Side-chain substitutions in a nanobody against a BamD-like protein

The target is an outer membrane lipoprotein BamD-like domain-containing protein from Ignavibacteria, possibly a single domain of it. Its site is a largely helical surface mixing charged and hydrophobic side chains, with adjoining loops.

Target sequence: MKSLISIFVVSLIFFGCNSKSPQEYFSEAGINIENQEYKEAVTKLEYIVKEFPESSEAPQSLMKLALIYQSKSIENIRADSSFMKCAFYYGEVFKKYPNSKDAPKALFMSGFINANELHNFTEAKKIYEKFIETYPNDELASSAKNEIENLGVPAEKIIEKKISKKI

Starting nanobody: QVQLAESGGGLVQPGGSLRLSCSASGGTDYGFLNGWYRQAPGKQRELVASIMDVFFVTTNYADSVKGRFTISRDNVEKRVYLEMNNLKPEDTAVYYCNAFNAFEEYWGQGTQVTVSS

Folding the sequences together gives this model.
């Protein structure tokens, strides 16, 4: 009786300290985001990616992580550091989950953040070219081609070019 | 709790070379150890070089150092390096490495680089 209870208690302690499913962590992180508890959300989302990499929540967690840093919701991180994490998490979706439904958008957004927030134009070009190679029939493929044409071009000059071409 | 340590600074003549190194301690994951900044007397701290290793290795350089400085990362040793070639007096500054994790920015104490004839 006591030895069976001890084995059961040791087993429960070993597994019960961390018995939440990836679905439960993901749902809790969603509530954290809704309540602007971004630090708590990041903690849970990173835990899902690390401990449940085969779950369907893992690529979705990376997408949410990218969005948190895209919006600069972690106040003790500088803007360019936040965009570096944003680009990193989007890149991880493509790198680790290339067949997930979010992978095309994630790869495109990694290029977009590099170009428009980090001014890494050479790297953004490589990412957009990888997009076109990997997802040639995706709805964002024409947008990726357009982004390549306008890398490093100030917005006013892009507008001038469009006005010119209409004439 | 994460602490960054820079090394490799010193006094060098114009045209000389130095190699800076940065390592992290006080944690199992320093997050994104990915950049070098510098601050000259009376000036704001400025980016020198950054490196990010996502799908492609992504590097970025201040215009004033392009072609002379090279940032690199050793993923085994978890170090970031700055190779500085053809040094000029205007490169004189305290050089800081930067890291950040999910919640915090980290800076080293800095290493002095002095380029003087």
């Amino acid at each position: 009786m006591k030895s069976l209870i001890s084995i059961f208690v040791v087993s429960l302690i070993f597994f019960g300290c961390n018995s939440k499913s990836p679905q439960e962590y993901f749902s809790e992180a969603g509530i954290n985001i809704e309540n602007q508890e971004y630090k708590e959300a990041v903690t849970k989302l990173e835990y899902i990616v690390k401990e449940f990499p085969e779950s369907s929540e893992a690529p979705q967690s990376l997408m949410k992580l990218a969005l948190i840093y895209q919006s600069k919701s972690i106040e003790n991180i500088r803007a360019d550091s936040s965009f570096m994490k944003c680009a990193f998490y989007y890149g991880e979706v493509f790198k680790k989950y290339p067949n997930s439904k979010d992978a095309p958008k994630a790869l495109f957004m990694s290029g977009f953040i590099n170009a428009n927030e980090l001014h890494n134009f050479t790297e953004a070009k490589k990412i957009y070219e990888k997009f076109i190679e990997t997802y040639p029939n995706d709805e964002l493929a024409s947008s990726a081609k357009n982004e390549i044409e306008n890398l490093g071009v100030p917005a006013e000059k892009i507008i001038e070019k469009k006005i010119s071409k209409k004439i | 709790q994460v602490q960054l340590a820079e090394s490799g600074g010193g006094l060098v003549q114009p045209g000389g070379s130095l190699r800076l190194s940065c390592s992290a301690s006080g944690g199992t994951d320093y997050g994104f150890l990915n950049g070098w900044y510098r601050q000259a007397p009376g000036k704001q701290r400025e980016l020198v070089a950054s490196i990010m290793d996502v799908f492609f290795v992504t590097t970025n350089y201040a215009d004033s150092v392009k072609g002379r400085f090279t940032i690199s990362r050793d993923n085994v040793e978890k170090r970031v390096y700055l190779e500085m070639n053809n040094l000029k007096p205007e490169d004189t500054a305290v050089y800081y490495c930067n890291a950040f994790n999910a919640f915090e920015e980290y800076w080293g104490q800095g290493t002095q680089v002095t380029v003087s004839s």

Residues are numbered sequentially along each chain, rather than by an antibody scheme. All structures and binding effects here were computed, and only experiments could confirm them. Initially, the nanobody's CDR2 lay against target F88, F94 and I127, while CDR3 reached K39, V42, R78 and S81. This design was the first lead.

1. F56Y+F103A was strongly disfavored by the calculation. In the nanobody, CDR2 residue F56 had rested against target K126 and I127, and CDR3 residue F103 against K39 and V42. The variant could not be placed reliably. Alanine removes a large nonpolar surface and tyrosine adds a hydroxyl, but their effects could not be separated.

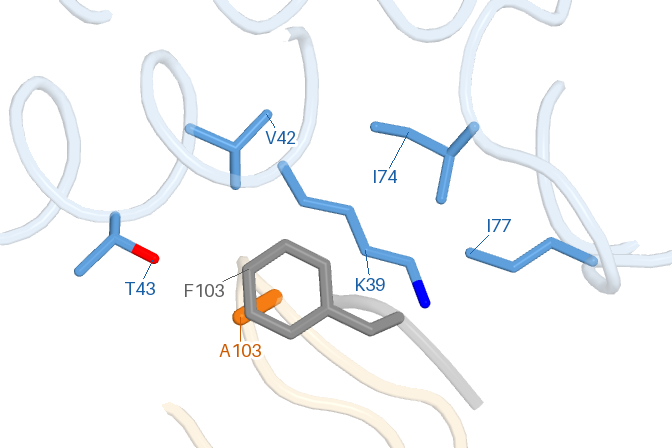
F103A near target K39, V42 and I74, with the old side chain gray, the new one orange and target residues blue. Each close-up shows one of several predicted models, with close polar atoms joined by dashes; a bond that most other predictions lack is treated as absent in the text.

2. F56V alone made predicted affinity much lower, and no dependable pose emerged. In this binding arrangement, valine was probably too short to replace the ring lying against target K126 and I127.

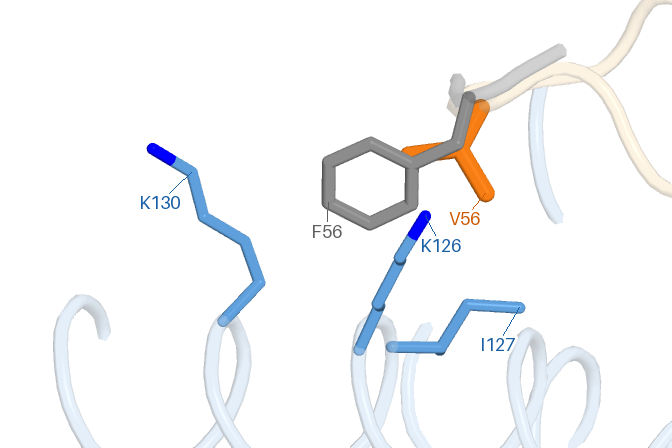
F56V beside target K126, I127 and K130.

3. F55Y+F100V was predicted to be beneficial and became the current lead. In CDR2, Y55 kept the contact with target F94 and added packing and a hydrogen bond with K130, as its hydroxyl would allow. In CDR3, the smaller V100 touched target I77 and S81 instead of S81, M84 and K85. Nanobody G31 gained a backbone hydrogen bond to target K85, and L33 settled against S81 and M84. Neither substitution could be credited alone.

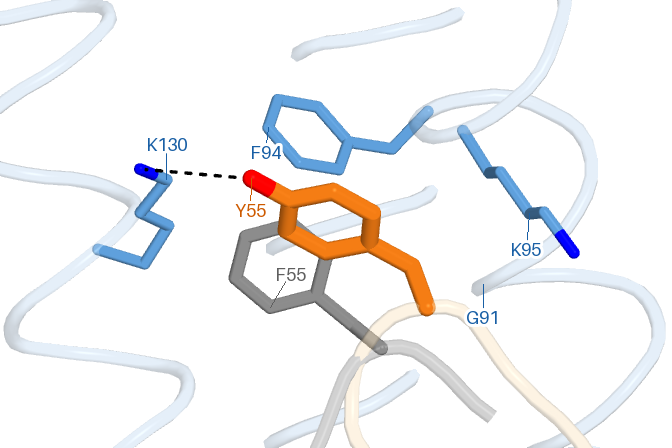
F55Y with target F94, K95 and K130.

4. D53R+Y55L+N98W had a large negative predicted effect, leaving no credible pose. Nanobody D53 and N98 had only grazed target F88 and R78, respectively, so bulkier replacements may have lacked room. Leucine also could not reproduce Y55's hydrogen bond to target K130.

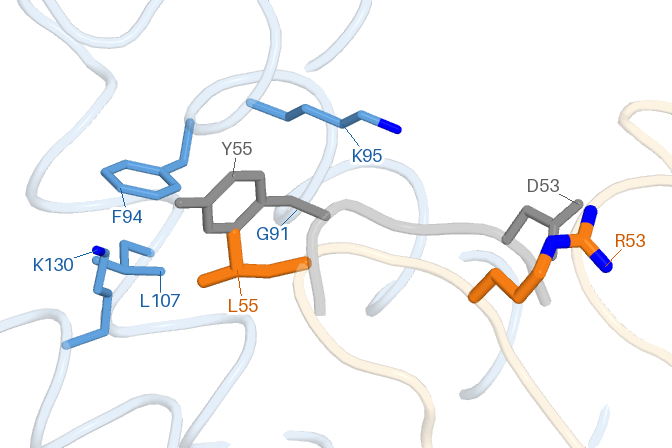
Y55L and D53R, with target F94, K95 and K130.

5. F32H was favored by the calculation and was carried forward. This CDR1 position only brushed target K85 with either ring, so the contacts did not explain the gain. A more polar side chain may simply suit a position so little involved in the interface.

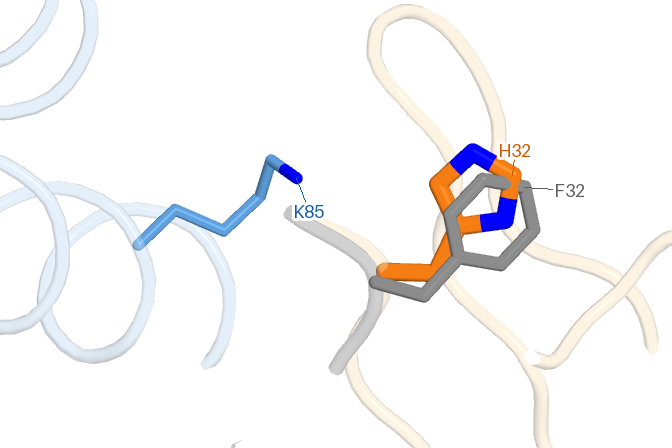
F32H next to target K85.

6. With Y30N+V54D+F56D, predicted affinity was lower than for the current lead. In CDR1, N30 lost tyrosine's packing against target F88 and E92 and its hydrogen bond to E92. In CDR2, D54 left target F88 and hydrogen-bonded to K95 and N114, but lay near the like-charged E123. D56 exchanged packing against target F94, L107, I127 and K130 for a salt bridge with K126. The new polar bonds apparently did not repay the lost packing.

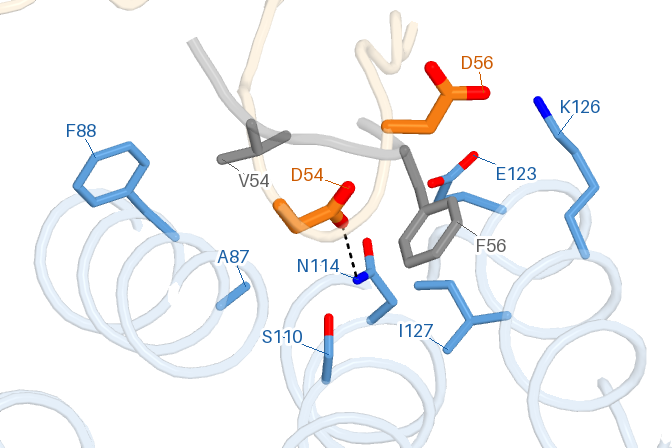
V54D and F56D among target F88, N114, E123 and K126.

7. T58I was predicted to be strongly deleterious. This CDR2 threonine had no stable target contact, whereas isoleucine touched target E123. Meanwhile, nanobody Y30 lost its interactions with target F88 and E92. A nonpolar contact with an acidic residue was probably poor compensation for that loss.

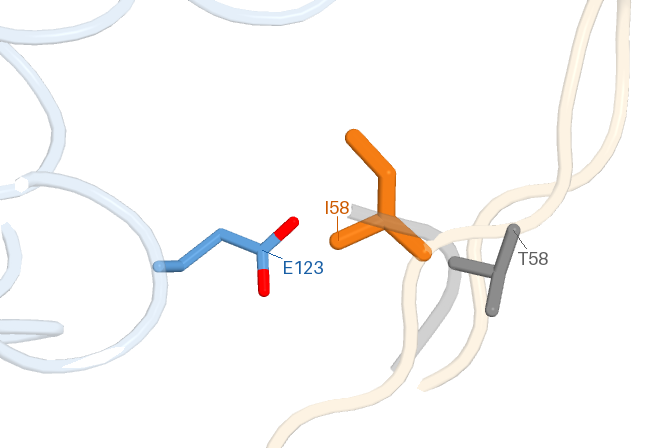
T58I beside target E123.

8. The calculation heavily disfavored F56H+E105A and gave no reliable placement. Histidine put a more polar ring where F56 had met target F94, L107 and I127. In CDR3, alanine removed the carboxylate of E105, which had formed a salt bridge with target R78 and hydrogen bonds to its backbone and to S81. Either loss could have mattered.

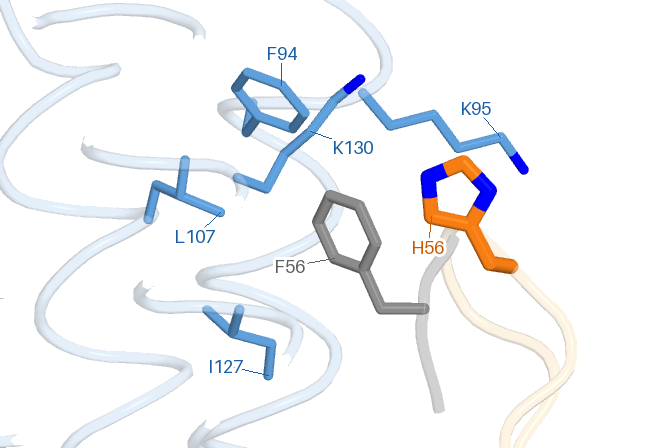
F56H with target F94, L107 and I127, the variant overlaid on the earlier design's pose.

9. For V100N, the predicted effect was strongly negative, and the complex could not be modelled with confidence. Valine had nestled against target I77 and S81. Asparagine is similar in size but polar, suggesting that this spot prefers a nonpolar side chain.

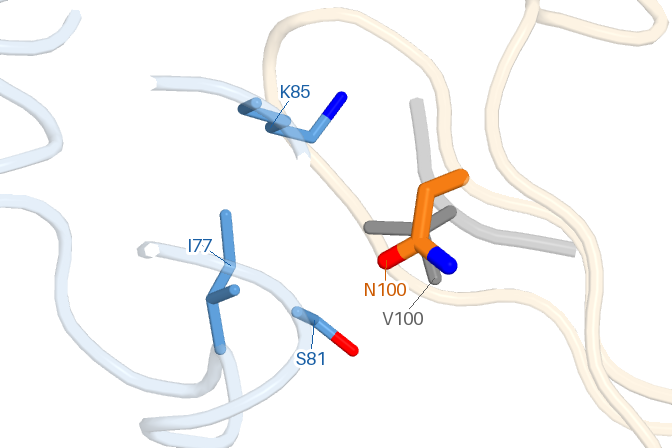
V100N near target I77, S81 and K85.

10. F103L gave much lower predicted affinity. Leucine still touched target K39 and V42, but nanobody F56, in another loop, lost target F94 and L107. The flat aromatic ring may have helped seat the whole nanobody in a way that leucine could not.

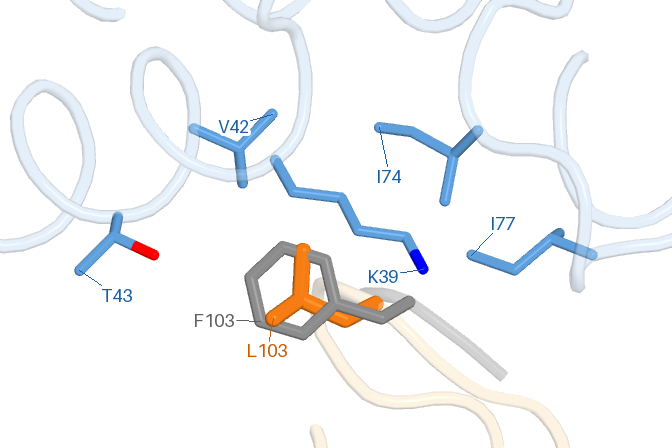
F103L with target K39, V42 and I74.

11. G31F+T58I+F103L was strongly disfavored by the calculation, with no trustworthy pose. T58I and F103L had each been predicted to be deleterious alone. A bulky ring replacing glycine might also have disturbed CDR1's backbone hydrogen bond to target K85, although this trial could not establish that.

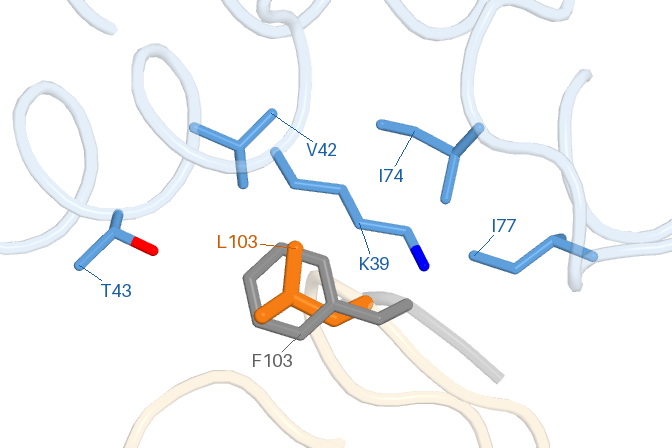
F103L facing target K39, V42 and I77.

12. S50Q+E105P was predicted to be highly deleterious, and its binding mode was unresolved. Glutamine lengthened a CDR2 side chain that had scarcely reached target M84. Proline removed E105's charge and side-chain hydrogen bonds at target R78 and S81, and would also constrain the CDR3 backbone.

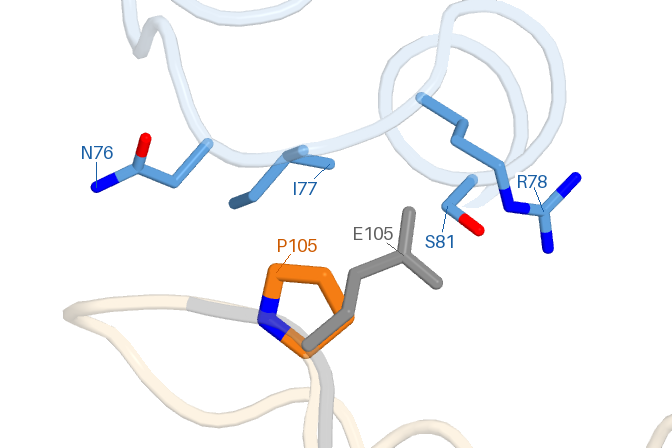
E105P near target I77, R78 and S81, the variant overlaid on the earlier design's pose.

13. The predicted effect of L33I+T58I was large and negative. In CDR1, isoleucine, which branches closer to the backbone, did not keep leucine's contacts with target S81 and M84. I58 again touched target E123 while nanobody Y30 again lost F88 and E92, so T58I could have accounted for much of the decline.

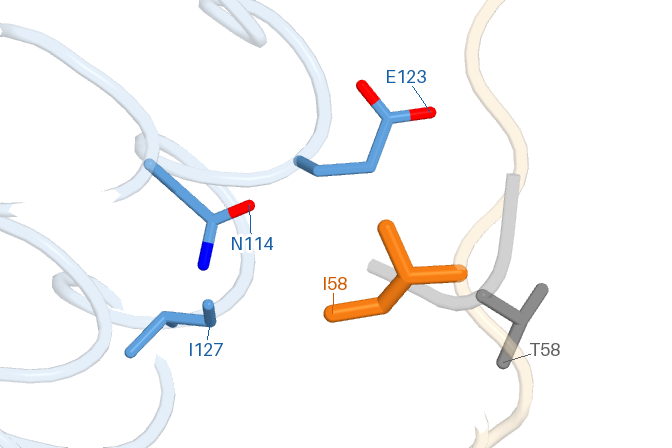
T58I with target N114, E123 and I127, the old binder overlaid on the new pose.

14. With D53N+F56V+N101S, predicted affinity was higher, and the variant became the current lead. The pose shifted. Nanobody V56 left the patch around target F94 and I127, touching K95 and hydrogen-bonding through its backbone to E92. N53 made no lasting contact, but dropped a negative charge that had been near target E92. In CDR3, S101 retained the backbone hydrogen bond to target K85. Nanobody Y30 and Y55 now lay by target V49 and K50. F56V had been disfavored in trial 2, so its effect apparently depended on the surrounding sequence and pose.

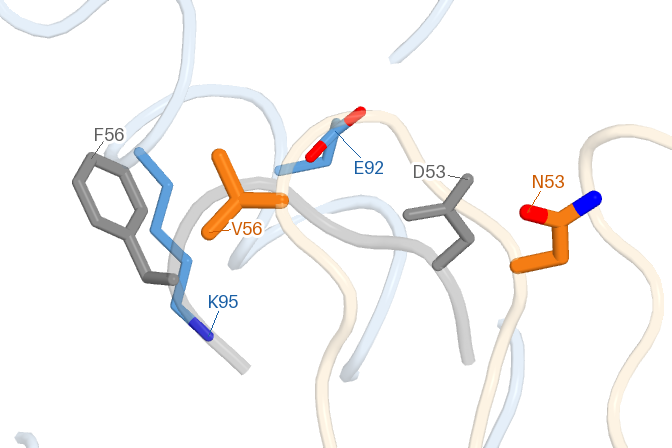
F56V and D53N with target E92 and K95, the old binder overlaid on the new pose.

15. Y30D+F103H was heavily disfavored by the calculation. Nanobody D30 gave up tyrosine's packing against target V49 and K50, while H103 kept K39 but lost V42 and I74. G31's backbone bond to target K85 also disappeared. Both substitutions put more polar groups at hydrophobic contacts, a plausible shared cause.

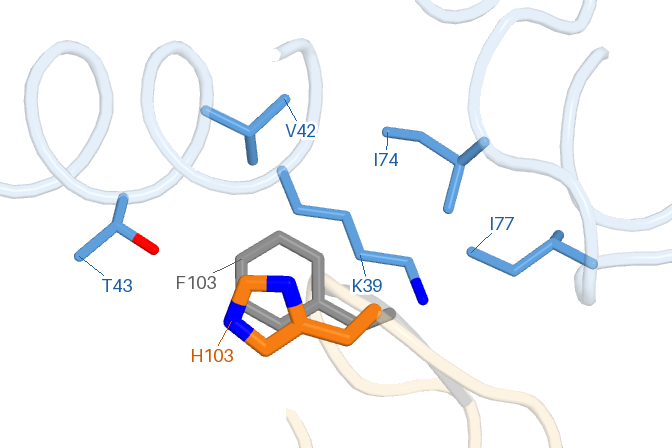
F103H near target K39, V42 and I74.

16. V54R+Y55W had a strongly negative predicted effect and yielded no convincing pose. Nanobody V54 had rested against target E92. Y55 had fitted among target V49, P53, E92 and K96, hydrogen-bonding to the backbone of V49 and K50. Tryptophan is larger and lacks the hydroxyl, and any attraction between arginine and E92 was apparently insufficient.

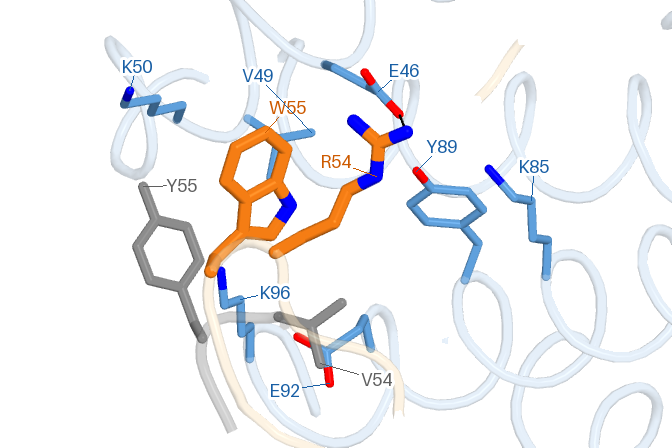
Y55W and V54R among target V49, K50, E92 and K96.

The best design came from trial 14 and carried F32H+D53N+F55Y+F56V+F100V+N101S. Its predicted affinity was much higher than that of the starting nanobody, and its interface was modelled with confidence.

Final nanobody: QVQLAESGGGLVQPGGSLRLSCSASGGTDYGHLNGWYRQAPGKQRELVASIMNVYVVTTNYADSVKGRFTISRDNVEKRVYLEMNNLKPEDTAVYYCNAVSAFEEYWGQGTQVTVSS

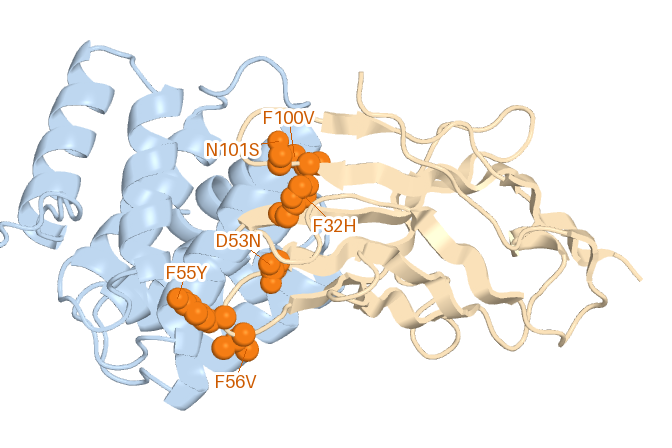
The final complex, with the target pale blue, the nanobody pale orange and side chains that differ from the start as orange spheres.

Against this target, the predictions favor a CDR3 with phenylalanine at 103 for target K39, V42 and I74, a compact nonpolar residue at 100 for I77 and S81, and glutamate at 105 for R78 and S81. Framework residues Y37 and W107 also flank target R78. In the final pose, they favor tyrosines at nanobody positions 30 and 55 beside target V49 and K50, and the nonpolar L33 and M52 over target K85 and F88. Backbone hydrogen bonds from nanobody G31 and S101 to target K85, and from Y55 and V56 to target E92, complete the main interface.

The clearest substitutions to avoid, each disfavored on its own, are isoleucine at nanobody position 58, asparagine at 100 and leucine at 103. Removing E105's charge or introducing arginine or tryptophan into CDR2 was also disfavored, though only in combinations. Valine at 56 was part of a favored design only alongside other substitutions and a shifted pose.